# Designing a minibinder for a Neisseriaceae DNA-binding protein

The target is a DNA-binding protein from Neisseriaceae: MDKMTQKLQFADQLKVTMQAKGYAPKASILEREFNLRYFGKPITLHAAGKWLRGEAIPHNDKVVKLAKWLEVQPANLVYGLDLRDEIDRLS

The starting binder is: SPELRREAEEIARDFEEGYGQIDEEAFEKLARYIEREGISRYDFKAIHNRLIDQGLSPEEIYDEIMRRAQ

Structure prediction before any mutation:
């Protein structure tokens, strides 16, 4: 999977999982909720916007934090994998 | 309450992970403090930000928060 497709897939999955948890997929909401849970250097509104637009994928520590907050696996965000669907298709 | 304790544990875990700490005794003290004081995520983040604004180093911030949790 090329990097451009991976970035767009991440953005799409991030928006879907935010909506599933009741959060509008907006940069301001993503910035706020992420920074409440992250004690490293805070992300900016600009960085949050890039993630939602598929212009960047965060480093692994931030992907893990997003996954924990949104109650999904990191692989779901980065690769769009749903292990239940994959298992069902192979059965 | 179980809900209040769960949220306190999540806040404490996020903080300990952010500071690279794996000390379960420290985690338990911090979680009890957060629960006992009814500290929300917003309150805890505001405390953390105030310490940053005072110019404390990461070590000093960690030590101060743990001192309050004693």
């Amino acid at each position: 999977m090329d990097k451009m497709t991976q970035k767009l897939q991440f953005a799409d999955q991030l928006k879907v999982t935010m909506q599933a948890k009741g959060y509008a997929p907006k940069a301001s909401i993503l910035e706020r909720e992420f920074n409440l849970r992250y004690f490293g250097k805070p992300i900016t509104l600009h960085a949050a916007g890039k993630w939602l637009r598929g212009e960047a994928i965060p480093h692994n520590d931030k992907v893990v934090k997003l996954a924990k907050w949104l109650e999904v696996q990191p692989a779901n965000l980065v690769y769009g994998l749903d292990l239940r669907d994959e298992i069902d298709r192979l059965s | 309450s179980p809900e209040l304790r769960r949220e306190a544990e999540e806040i404490a875990r996020d903080f300990e992970e952010g500071y690279g700490q794996i000390d379960e005794e420290a985690f338990e003290k911090l979680a009890r403090y957060i629960e006992r004081e009814g500290i929300s995520r917003y309150d805890f983040k505001a405390i953390h930000n105030r310490l940053i604004d005072q110019g404390l180093s990461p070590e000093e911030i960690y030590d101060e928060i743990m001192r309050r949790a004693q």

All structures and binding effects here are predicted by computer, and none has been measured.

## The contacts with L36, F39 and the lysines

On the binder's third helix, R41 lies against target R37 despite their shared positive charge, Y42 rests on target L36, and H48 on target F39. How does R41->V + Y42->H + H48->F alter recognition of the target? Predicted recognition worsens sharply, and the model cannot place the binder reliably. Shortening R41 and Y42 may cost more packing than relieving the repulsion repays, but no single substitution can be blamed.

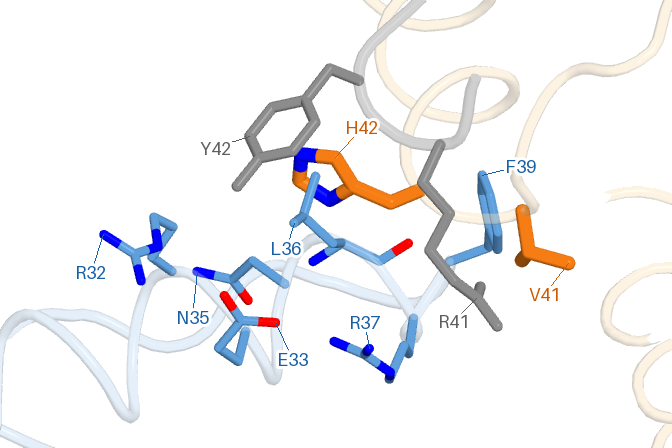
Y42->H and R41->V are overlaid on the earlier pose near target L36, R37 and F39, with old side chains gray, new ones orange and target residues blue. Each close-up shows one of several predicted models, with close polar atoms joined by dashes; the text goes by what most predictions agree on, which may be fewer bonds.

Binder D14, on the first helix, touches target F39 and forms salt bridges with target K65 and K68. Is D14->L better, worse or the same as the parent sequence, our best design so far? It is predicted to be much worse, with no dependable binding arrangement. Leucine offers nonpolar surface but cannot pair with lysines, so the charge probably matters here.

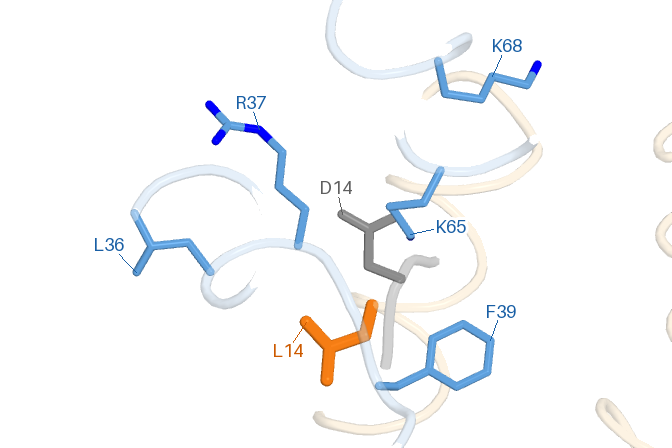
D14->L is shown with target F39, K65 and K68.

Binder R41 meets target R37, while binder F44 presses on target F39. What happens to binding with R41->I + F44->W? It likely drops steeply, as no convincing complex emerges. Tryptophan may crowd F39, or branched isoleucine may poorly replace arginine's long, flexible chain.

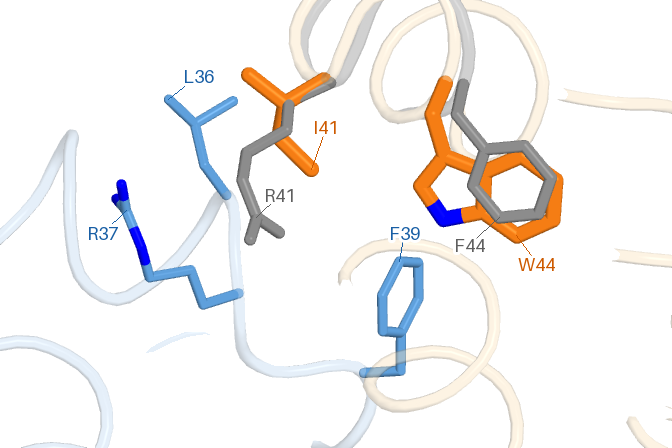
R41->I and F44->W are overlaid on the earlier pose beside target L36, R37 and F39.

Binder F15 also contacts target F39, from the first helix. Is F15->L + R41->Q, which alters the R37 contact too, an upgrade? No, it is a large predicted downgrade, and the binder's position becomes uncertain. Glutamine removes the repulsion, but any benefit may be outweighed by the loss of arginine's reach or of F15's aromatic ring.

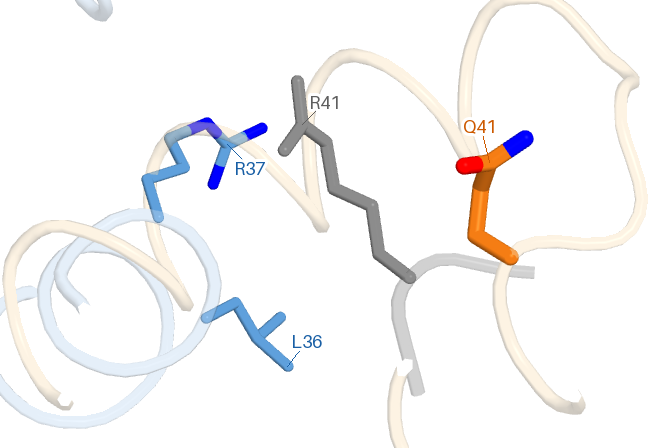
R41->Q is overlaid on the earlier pose beside target L36 and R37.

Binder K45 lies along target L36 and F39 and hydrogen-bonds to the backbone of target N35 and Y38. Does K45->T damage binding? It does, badly, in the prediction, and no reliable complex forms. Threonine is probably too short to supply both the packing and the polar tip.

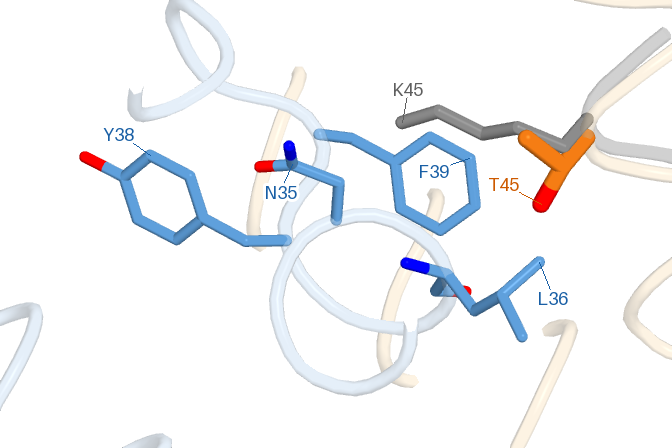
K45->T is shown with target N35, L36, Y38 and F39.

## The first helix and the F39 loop

Binder G18 only grazes target F39, and E28, on the second helix, makes no lasting contact. How does G18->D + E28->R alter recognition? Predicted recognition improves, and this variant becomes the parent sequence.

D18 packs against F39, hydrogen-bonds to its backbone and forms a salt bridge with target K65, which binder E17 gives up. R28 stays clear of the target. An aspartate linking the loop to the lysine is the likelier source of the gain, though the substitutions are not tested apart.

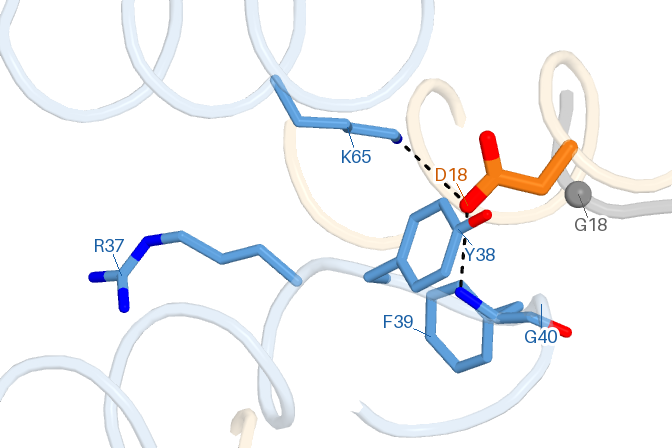
G18->D is shown with target F39, G40 and K65.

Binder P2, at the start of the first helix, has no persistent contact with the target. Is P2->A better, worse or the same for binding? The prediction is far worse. A2 makes no lasting contact either, so the contacts do not explain this result.

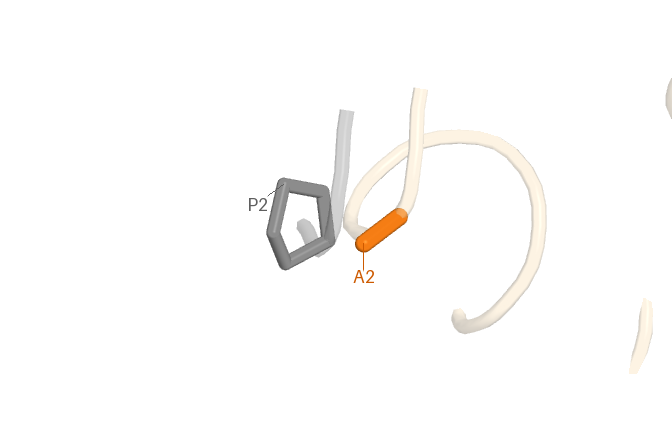
P2->A is shown, with no target residue close enough to draw.

Binder R13 just brushes target K68. What happens to binding with R13->E? It likely falls a long way, and the model finds no trustworthy placement. An acid near a lysine looks attractive, but binder D14 and E17 are already close by, and more negative charge may crowd this stretch of helix.

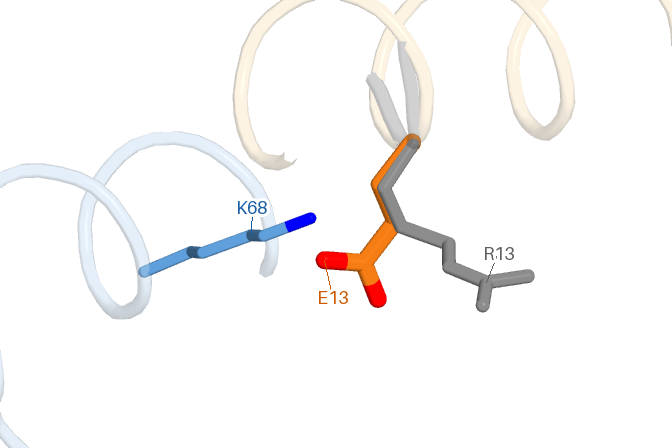
R13->E is overlaid on the earlier pose beside target K68.

## The third helix and the patch around K68

Binder R41 and F44 still rest on target R37 and F39, respectively. Is R41->S + F44->M an upgrade? No, the model sees a severe downgrade and cannot settle on a complex. Serine gives up most of arginine's surface and methionine lacks a flat ring, so either could loosen the packing.

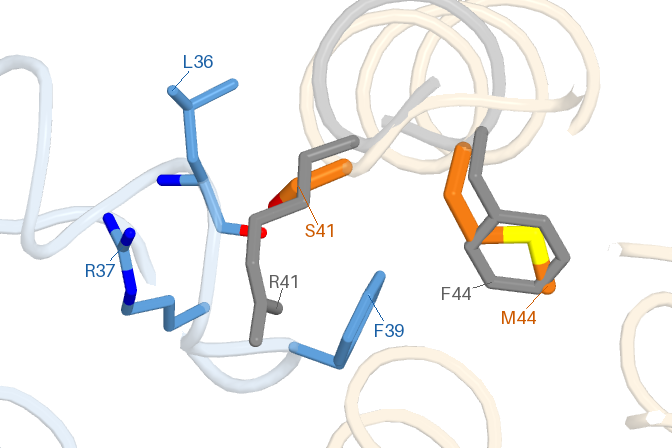
R41->S and F44->M are overlaid on the earlier pose beside target L36, R37 and F39.

Binder E17 now forms a salt bridge with target K68, while A26 and F27, on the second helix, have no regular contact with the target. Does E17->I + A26->H + F27->I damage binding? It does not: predicted binding improves, and all three substitutions enter the parent sequence.

I17 packs on target K68 and L90, and its backbone hydrogen-bonds to target R89. Binder R13 now leans on K68 and binder I22 on L90, while H26 and I27 remain off the interface. Isoleucine plausibly suits the nonpolar patch made by a leucine and a lysine's carbon chain, though the other substitutions may contribute.

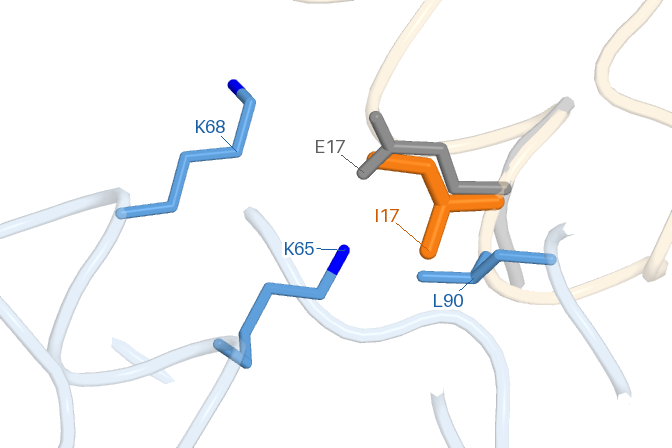
E17->I is shown beside target K65, K68 and L90, with the old binder laid onto the new pose.

Binder F15 touches target F39, D18 links F39 to target K65, and R41 now lies on both target L36 and R37. How does F15->W + D18->G + R41->K alter recognition? Predicted recognition deteriorates greatly, leaving no credible complex. Glycine cannot make aspartate's side-chain bonds, but the bulkier tryptophan or the lysine could also be responsible.

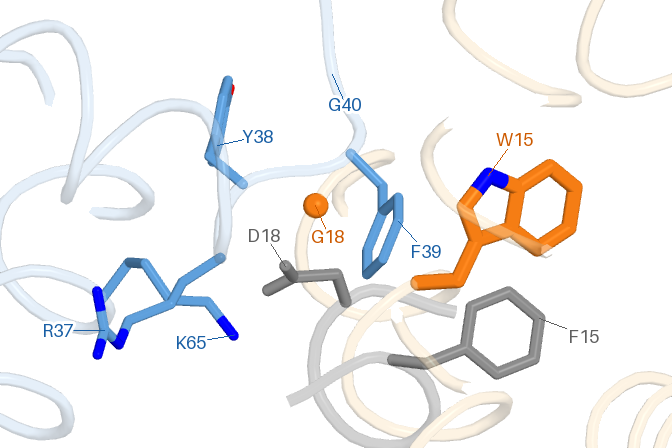
D18->G and F15->W are shown with target R37, F39 and K65.

Binder I17 covers target K68 and L90, next to D18 and its bonds to F39 and K65. Is I17->E + D18->G, restoring both starting residues, better, worse or the same? It is computed to be much worse.

E17 forms salt bridges with K65 and K68, but G18 hardly reaches F39. Binder D14 gains packing on F39 while losing its backbone hydrogen bond to K65, and binder R13 and I22 lose their packing on K68 and L90. Since H26, I27 and R28 remain, the I17 and D18 pair appears important to the earlier gains.

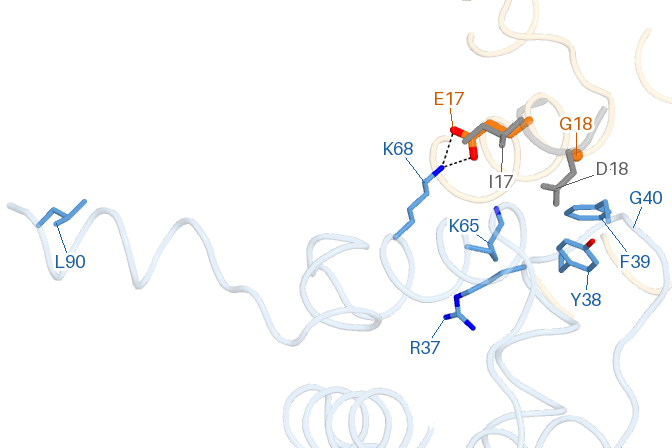
I17->E and D18->G are shown with target F39, K65, K68 and L90.

## The contacts along N35 to F39, and K68

Binder R13 rests on target K68, and K45 both packs on target L36 and F39 and bonds to the nearby backbone. What happens to binding with R13->Y + K45->L? It likely goes down a great deal. Y13 keeps the K68 contact, but L45 retains only F39, losing L36 and the hydrogen bonds to N35 and Y38. Together with the threonine result, this points to a need for lysine's length and amino group.

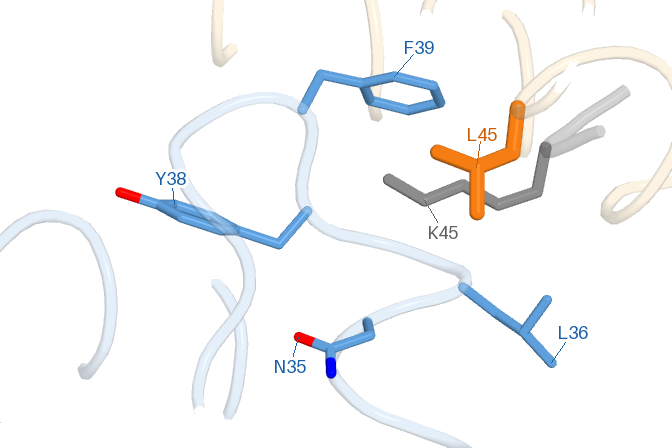
K45->L is shown with target N35, L36, Y38 and F39.

Binder Y42 sits against target L36. Is Y42->F an upgrade? No, it is a major predicted downgrade, with the binder's placement in doubt. Only a hydroxyl is removed, which suggests that it matters, although the packing contact does not show why.

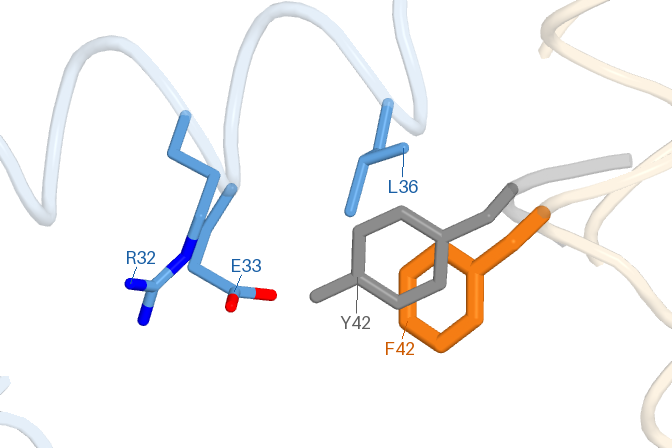
Y42->F is overlaid on the earlier pose beside target R32, E33 and L36.

Binder R41 spans target L36 and R37, and F44 meets target F39. Does R41->Q + F44->L damage binding? It does: predicted binding suffers heavily, and no reliable arrangement appears. Both replacements are smaller and may leave gaps. Every variant at 41 or 44 has fared poorly, but neither position has been changed alone.

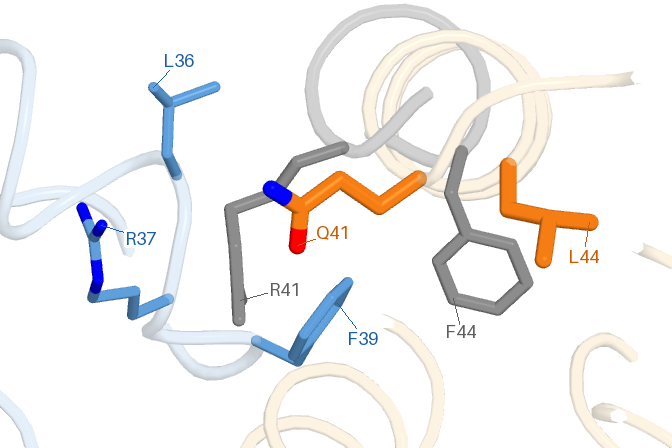
R41->Q and F44->L are overlaid on the earlier pose beside target L36, R37 and F39.

Binder R13 packs on target K68, now with I17 as its neighbour. How does R13->E alter recognition in this parent sequence? Predicted recognition improves, and the substitution is kept.

E13 forms a salt bridge with K68, replacing like charges with opposite ones. The same substitution did badly before E17->I + A26->H + F27->I. Removing the acid at 17 may have freed K68 for a new partner, a reminder that a substitution's value depends on its surroundings.

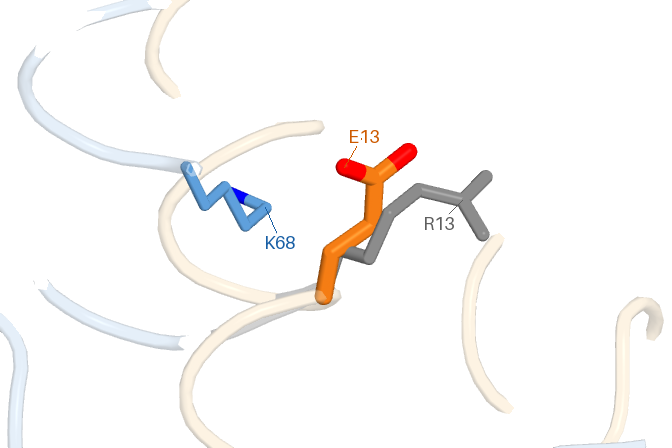
R13->E is shown with target K68.

## What the target wants from a binder

The best design carries R13->E + E17->I + G18->D + A26->H + F27->I + E28->R. It is predicted to bind far better than the starting design, with a confidently modelled interface.

Its sequence is: SPELRREAEEIAEDFEIDYGQIDEEHIRKLARYIEREGISRYDFKAIHNRLIDQGLSPEEIYDEIMRRAQ

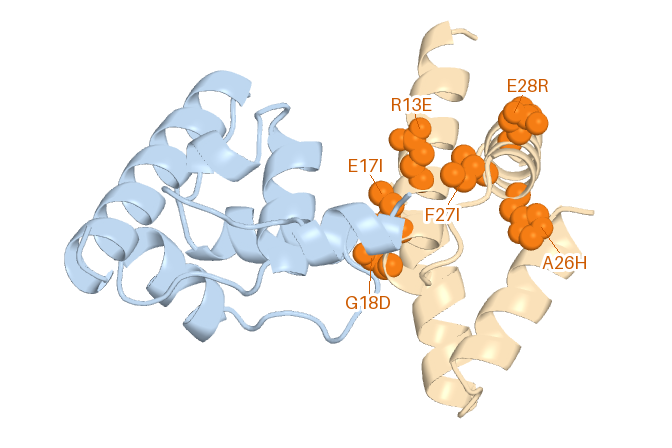
The final complex shows the target in pale blue, the binder in pale orange and the side chains that differ from the start as orange spheres.

The predictions favor surrounding target F39 with the binder's rings at F15, Y19, F44 and H48. They favor a long, amino-tipped side chain at binder position 45, which can lie along target L36 and F39 and bond to the backbone of N35 and Y38.

Target K65 and K68 call for carefully placed acids on the binder: D14 for both, D18 for K65 and the F39 backbone, and E13 for K68. Binder position 17 does best with nonpolar isoleucine against K68 and L90.

The predictions argue against acids at both 13 and 17, removing the charge at 14, or shortening K45. They support keeping Y42 and P2, although neither appears among the final contacts, and more tentatively the rings around F39. They also suggest caution in replacing binder R41 merely because it sits beside the positive charge of target R37.